The surface we are looking at is a small patch on a carrier domain-containing protein. It is built from helices and a short loop, and it mixes exposed leucines and valines with arginines and glutamates. The binder covering it is a nanobody, numbered here sequentially along its chain, as is the target, rather than by an antibody scheme.

Here is the target: MTTALAGTAEFRTLLEEELGLYLEEEDLDRPLDDFPDWDSVLLLRLVTVVERVVGRRIPVADLLEVRTFRQMHQVVTEP

And here is the starting nanobody: QVQLQESGGGLVQPGGSLRLSCAASGFTFSNHNMYWVRQAPEKGLEWVSTIGHEPSWTYYKDSVKGRFTVSRDNAKNTLYLQMNSLKPEDAAQYYCATVIEDEGYTFYRGQGTQVTVSS

Folding the sequences together gives this model.
């Protein structure tokens, strides 16, 4: 049914509720290197959560190349 | 009690091959995506490969694509990584891992198995 992650507000809510990662809207454009809690473990947790929510697989390799959380949102919501 | 036990690491020359295994217990193996991750000295964990649970699908880090093959045997609760054409840059502690929805989305890994590549 759903476009559960269609907007950045929904994406931030998912990160907060499921992964304990708290981001303001303006944080979505900052370099991922500014977030020391962001690592491979959190990436794999995120992939698992998103696949559960959207019901399709998310290519981990595509997420390794993003530089911001906004780009990450674009990848997981795929055109 | 989630348990993941890796084995099959060792010392090989560049161009050599190793096959890693991971015995899993304490969760429904067939319902979970499985990962291989690795850690070289003084570096963080690096994702290597993913194998899905249904239908089975695989993804690889670009630098290992074509050289590594991940597979699973759900009847034996075992994950495998066939590593061919090994390079010095592949030397690392290799971990079998998964993420389980328990009290959150918890990352689990084993104690690892060492892969050393030297000429």
């Amino acid at each position: 049914m759903t476009t559960a992650l269609a907007g950045t507000a929904e994406f931030r809510t998912l990160l907060e509720e499921e992964l304990g990662l708290y981001l303001e809207e303006e944080d979505l454009d900052r370099p991922l290197d500014d977030f020391p809690d962001w690592d491979s473990v959190l990436l794999l947790r995120l992939v698992t959560v998103v696949e559960r929510v959207v019901g399709r697989r998310i290519p981990v390799a595509d997420l390794l190349e993003v530089r911001t959380f906004r780009q990450m949102h674009q990848v997981v919501t795929e055109p | 009690q989630v348990q993941l036990q890796e084995s099959g690491g060792g010392l090989v020359q560049p161009g050599g091959s190793l096959r890693l295994s991971c015995a899993a217990s304490g969760f429904t193996f067939s319902n979970h995506n499985m990962y291989w991750v690795r850690q070289a000295p003084e570096k963080g964990l690096e994702w290597v490969s993913t194998i899905g649970h249904e239908p089975s699908w695989t993804y690889y880090k670009d630098s290992v694509k074509g050289r590594f093959t991940v597979s699973r045997d759900n009847a034996k609760n075992t994950l495998y990584l066939q590593m061919n054409s090994l390079k010095p840059e592949d030397a690392a502690q290799y971990y079998c891992a998964t993420v389980i929805e328990d009290e959150g989305y918890t990352f689990y890994r084993g104690q690892g198995t060492q892969v050393t590549v030297s000429s």

Nothing here is measured: the structures are predicted, and each effect on binding is a computed judgment of the modelled interface.

At the start, the nanobody's CDR3 lies along the target helix bearing L44, R45 and T48, with CDR1 alongside. CDR2 faces the target loop around R57, and framework residues also meet the target. This design is our first running best.

## Round 1: W57R

We begin in CDR2 with W57R, which is predicted to impair binding severely. The binder's tryptophan lies against the target's R57, which happens to share its number. With arginine in its place, the nanobody can no longer be positioned reliably. A likely reason is that we have removed a flat ring and brought two positive charges together. We keep the starting design.

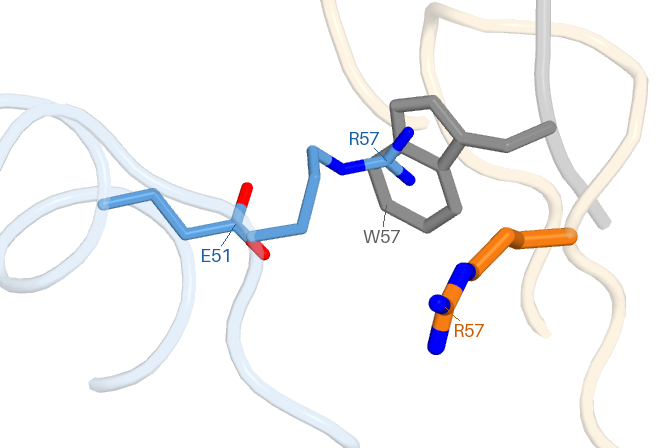
The binder's W57R edit near target E51 and R57, with the old side chain in gray, the new one in orange and target residues in blue. In every panel, a dashed line is a polar contact in that particular model; the text follows the consensus of the predictions, so the two can differ.

## Round 2: N33Y and W57E

Next we pair N33Y in CDR1 with W57E, and computed binding goes down. The binder's N33 has a hydrogen bond to target E51, and its W57 rests on target R57. The variant has no dependable bound structure, so we cannot see what replaces those contacts or say which edit is responsible. Neither is carried forward.

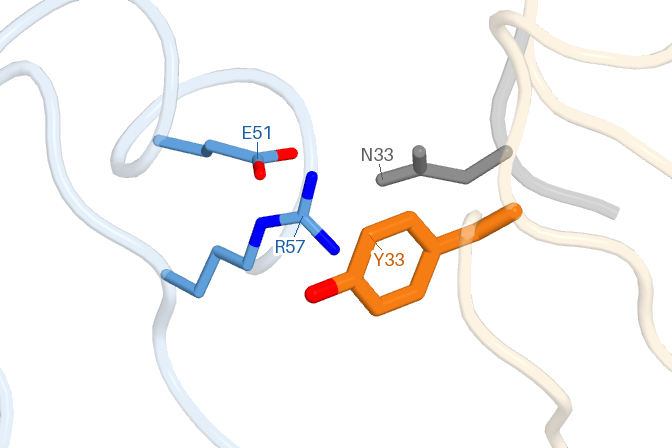
The binder's N33Y edit, shown with target E51 and R57.

## Round 3: Y35L and V99K

With Y35L in CDR1 and V99K in CDR3, computed binding drops sharply. In the running best, binder Y35 touches target L44 and hydrogen-bonds to T48, while binder V99 nestles against target L44, R45 and T48. Leucine cannot make that hydrogen bond, and lysine brings a positive charge toward an arginine. Either could do harm, but the variant's placement is too uncertain to tell, and we set it aside.

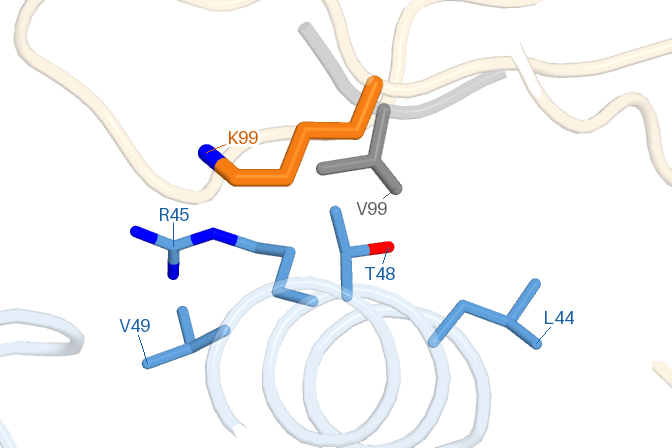
V99K, with the variant laid onto the earlier design's pose, beside target L44, R45, T48 and V49.

## Round 4: V99T

Now take V99T alone: it is predicted to impair binding greatly. Threonine has nearly the shape of valine, with a hydroxyl replacing one methyl group, yet no reliable complex emerges. We can infer that the spot against target L44, R45 and T48 suits a nonpolar group, perhaps because a hydroxyl would shed its water there without finding a partner. Valine stays.

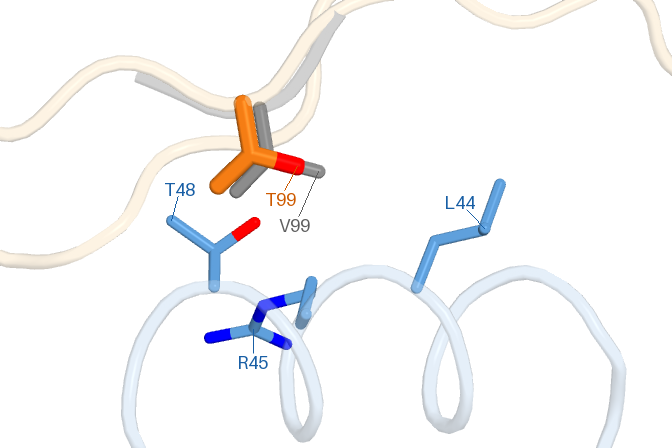
The binder's V99T edit among target L44, R45 and T48.

## Round 5: V99L and Y105S

Two CDR3 edits, V99L and Y105S, send computed binding far down. The binder's Y105 lies against target E18, T48 and V49, with a backbone hydrogen bond to R45. Serine offers little of that surface, and leucine changes the shape at position 99. With no trustworthy structure for the pair, we cannot divide the blame, and the starting design remains the running best.

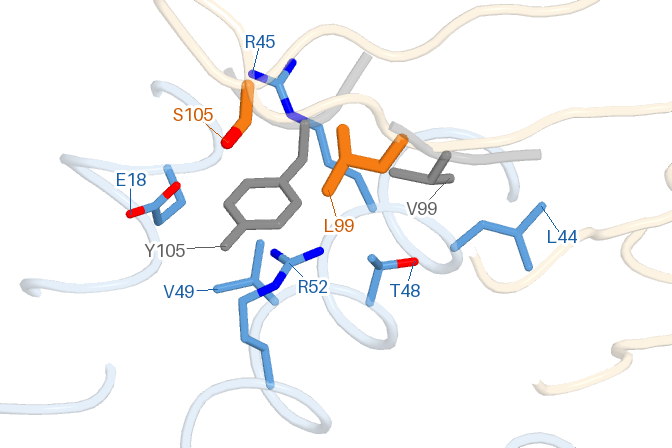
The binder's Y105S and V99L edits, with target E18, L44, R45, T48, V49 and R52.

## Round 6: Y105V

Y105V, on its own, is predicted to improve binding greatly. Valine gives up the tyrosine's contacts with target E18 and T48, keeps the backbone hydrogen bond to R45, and fits against R45 and V49. Nearby, binder E101 now reaches target T48. A compact, branched, nonpolar side chain may let CDR3 settle more comfortably on the helix than the large ring does. This becomes the running best.

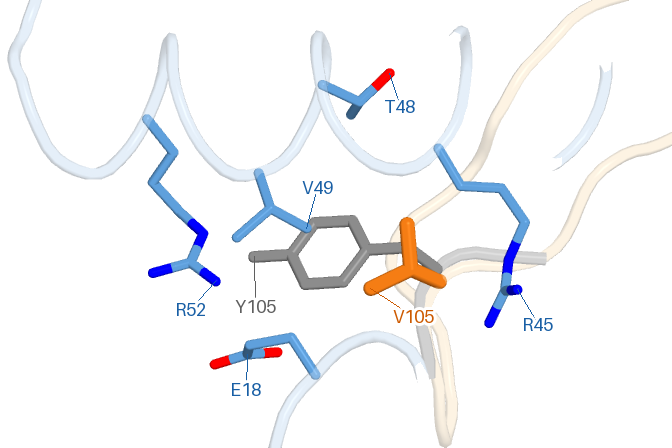
The binder's Y105V edit beside target E18, R45, T48, V49 and R52.

## Round 7: F107A

Further along CDR3 we try F107A, and computed binding falls steeply. The phenylalanine covers target V41 and R45, whereas the alanine variant finds no convincing position on the target. Remember that an arginine has a hydrocarbon stalk on which a ring can rest. A lone methyl group probably cannot cover that surface, and we keep F107.

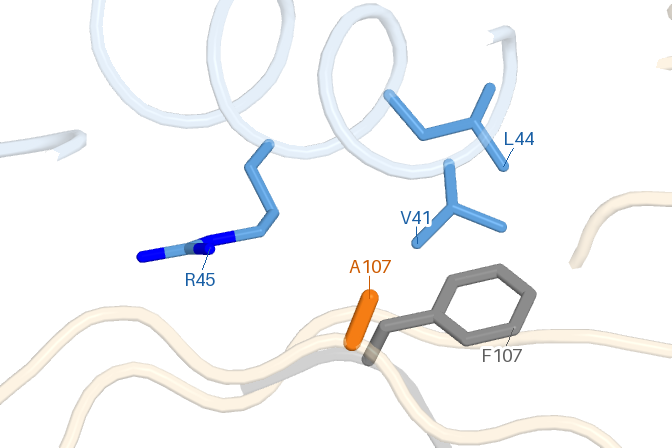
The binder's F107A edit, with target V41, L44 and R45.

## Round 8: V99I and V105Q

Together, V99I and V105Q are predicted to impair binding heavily. Both binder valines touch target R45, with V99 also against L44 and T48, and V105 against V49. Isoleucine adds bulk, and glutamine adds length and polarity, so either might disturb a close fit. The modelled complex is too doubtful to distinguish these ideas. Both valines remain.

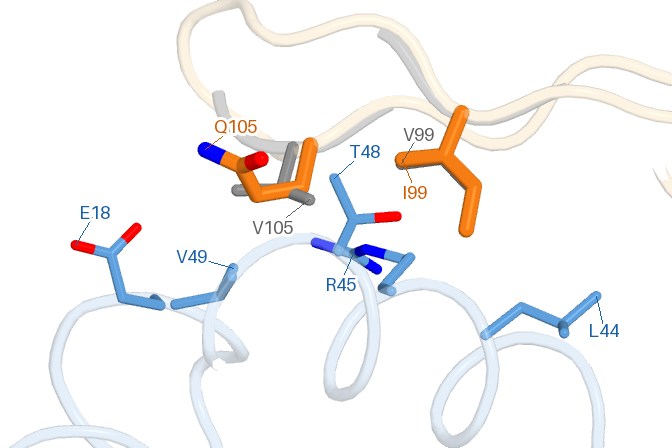
The binder's V105Q and V99I edits alongside target E18, L44, R45, T48 and V49.

## Round 9: P55D and W57E

Back in CDR2, we combine P55D with W57E, and computed binding goes up. The binder's P55 has no lasting contact, but D55 forms a salt bridge with target R57, and binder N33 gains a hydrogen bond to the same arginine. Binder E57 loses the tryptophan's packing and holds no steady contact in this model.

Negative charge plausibly suits this part of the target. Notice, though, that W57E also appears in the unfavorable pair of round 2, and the present round does not separate its two edits. The credit belongs to the pair, and both enter the running best.

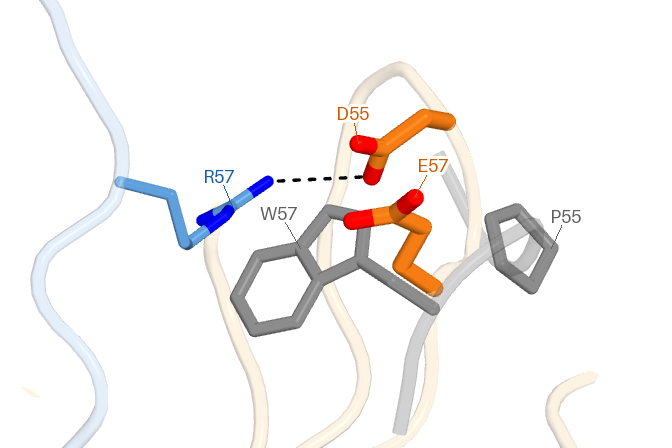
The binder's W57E and P55D edits around target R57.

## Round 10: G52Y

G52Y, also in CDR2, is predicted to improve binding. Glycine only grazes target R57, while tyrosine lies against both E51 and R57 and hydrogen-bonds to E51. Its neighbors adjust: binder E54 gains a salt bridge to target R57, binder N33 loses its hydrogen bonds to target E51 and R57, and binder Y59 leaves that arginine. The ring seems to fill an empty space well enough to outweigh those losses, and we carry it forward.

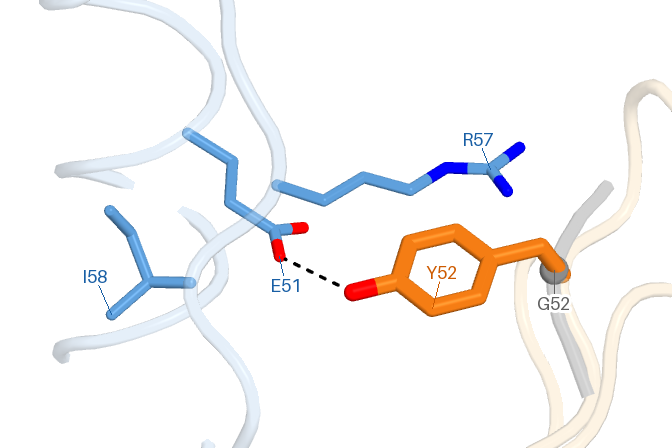
The binder's G52Y edit, with target E51, R57 and I58.

## Round 11: E103D

With E103D in CDR3, computed binding is essentially unchanged. Neither the glutamate nor the shorter aspartate makes a persistent contact with the target, and the charge is the same, so there is presumably little for the interface to notice. The running best keeps E103.

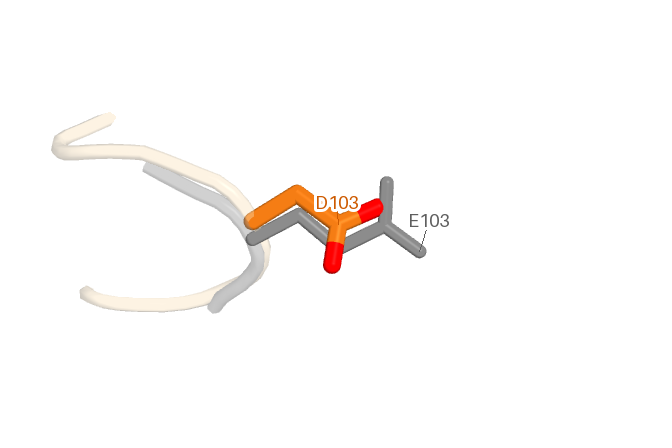
The binder's E103D edit, with no target residue close enough to be drawn.

## Round 12: D55P

D55P restores the starting proline and leaves predicted binding about where it was. Binder positions 54 and 55 both trade their salt bridges with target R57 for backbone hydrogen bonds to it, and binder F107 picks up target L44. Apparently this loop has more than one way to hold the arginine, so D55 is not essential in this setting. With no clear gain, the aspartate stays.

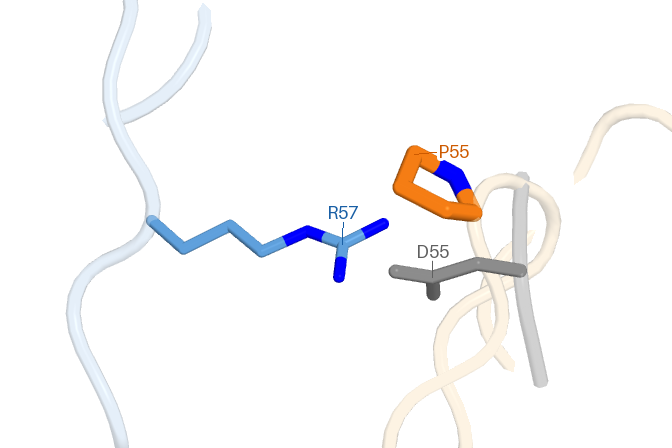
The binder's D55P edit next to target R57.

## Round 13: Y35W

In CDR1, Y35W makes no real difference to computed binding. By now the binder's Y35 simply leans on target L44, without the hydrogen bond to T48 seen at the start, and tryptophan leans on the same leucine. Either aromatic ring seems able to do the job. We continue with tyrosine.

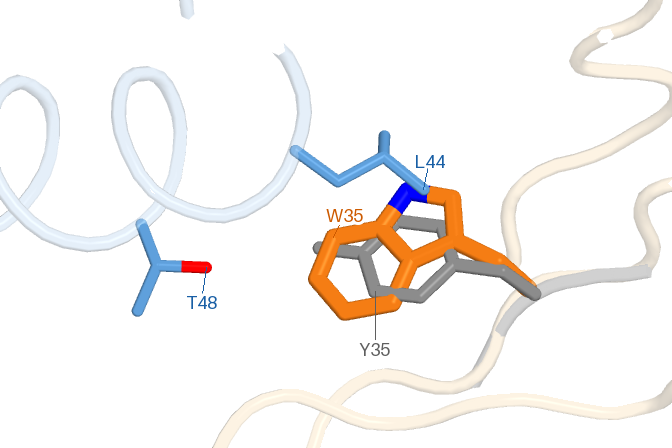
The binder's Y35W edit, with target L44 and T48.

## Round 14: S56D and V99L

When S56D in CDR2 joins V99L in CDR3, computed binding goes down. Binder position 56 has no stable contact before or after. Leucine at 99 keeps target L44 and R45 but loses T48. Around it, binder F107 comes away from target R45, while binder W47 gains target L44 and binder V105 gains target T48. This reshuffling suggests that leucine fits less neatly, although the added charge at 56 could also matter. We adopt neither edit.

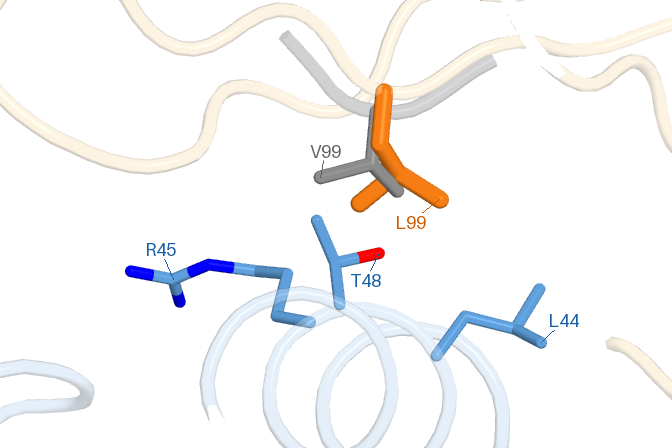
The binder's V99L edit beside target L44, R45 and T48.

## Round 15: F107V

F107V is predicted to impair binding. Valine still reaches target V41 and R45, as phenylalanine does, but binder V99 loses its contact with R45. Taken with the alanine result, this suggests that size matters at position 107, where the ring may also support the neighboring packing. Phenylalanine is retained.

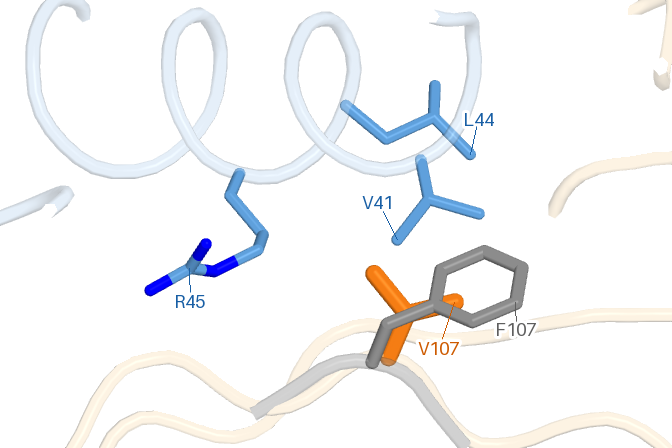
The binder's F107V edit near target V41, L44 and R45.

## Round 16: Y52D

With Y52D in CDR2, computed binding goes down by a wide margin. The aspartate still touches target R57 and even forms a salt bridge with it, but the tyrosine's packing and hydrogen bond with target E51 are gone. A negative charge near that glutamate may be unwelcome too. A new salt bridge, then, need not repay what a ring provides. Y52 stays.

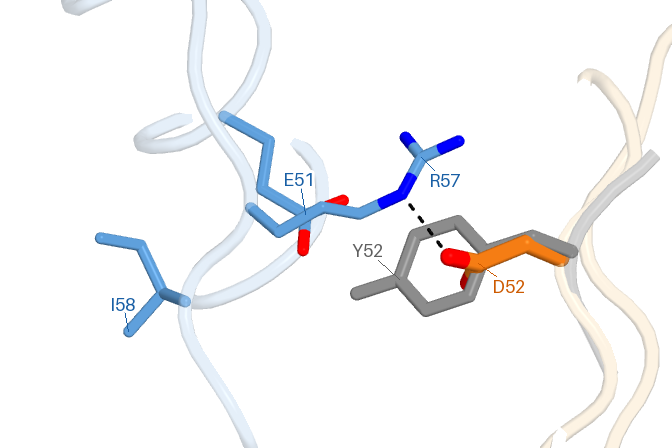
The binder's Y52D edit beside target E51, R57 and I58.

## The design we end with

The overall best is the design from round 10, carrying G52Y, P55D, W57E and Y105V. It is predicted to bind far better than the start, and its interface is modelled with confidence.

Here is its sequence: QVQLQESGGGLVQPGGSLRLSCAASGFTFSNHNMYWVRQAPEKGLEWVSTIYHEDSETYYKDSVKGRFTVSRDNAKNTLYLQMNSLKPEDAAQYYCATVIEDEGVTFYRGQGTQVTVSS

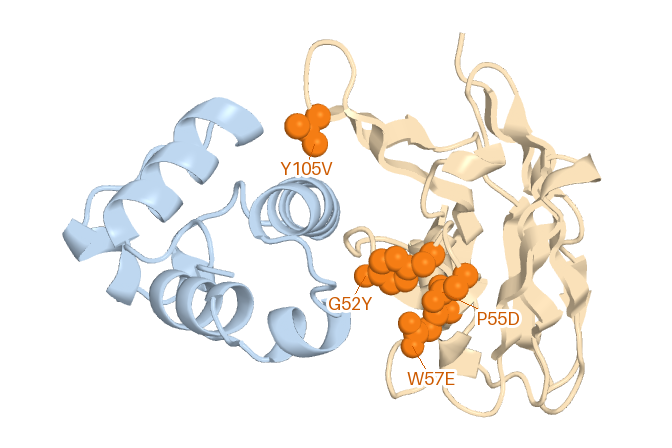
The whole final complex, with the target in pale blue, the binder in pale orange and the side chains that differ from the start as orange spheres.

So what does this target want from a binder? Along its helix from V41 to V49, the predictions favor nonpolar side chains of well-matched size: valine at binder positions 99 and 105, phenylalanine at 107, and tyrosine or tryptophan at 35. Around target E51 and R57, they favor a tyrosine at binder position 52 that reaches both, set in an acidic CDR2. In the final model, binder E54, D55 and even E57 form salt bridges with target R57, though proline serves about as well at 55.

Other contacts are present but untested. Binder E101 pairs with target R52, and binder Y59 rests on target P59. In the binder's framework, W47 covers target V60, A61 and L64, and L45 makes a backbone hydrogen bond to target S40.

As for what to avoid in the binder, the predictions argue against arginine at 57, aspartate at 52, a polar group at 99 and a smaller side chain at 107. Larger residues at 99 and polar ones at 105 also look unpromising, although we see those only in paired edits.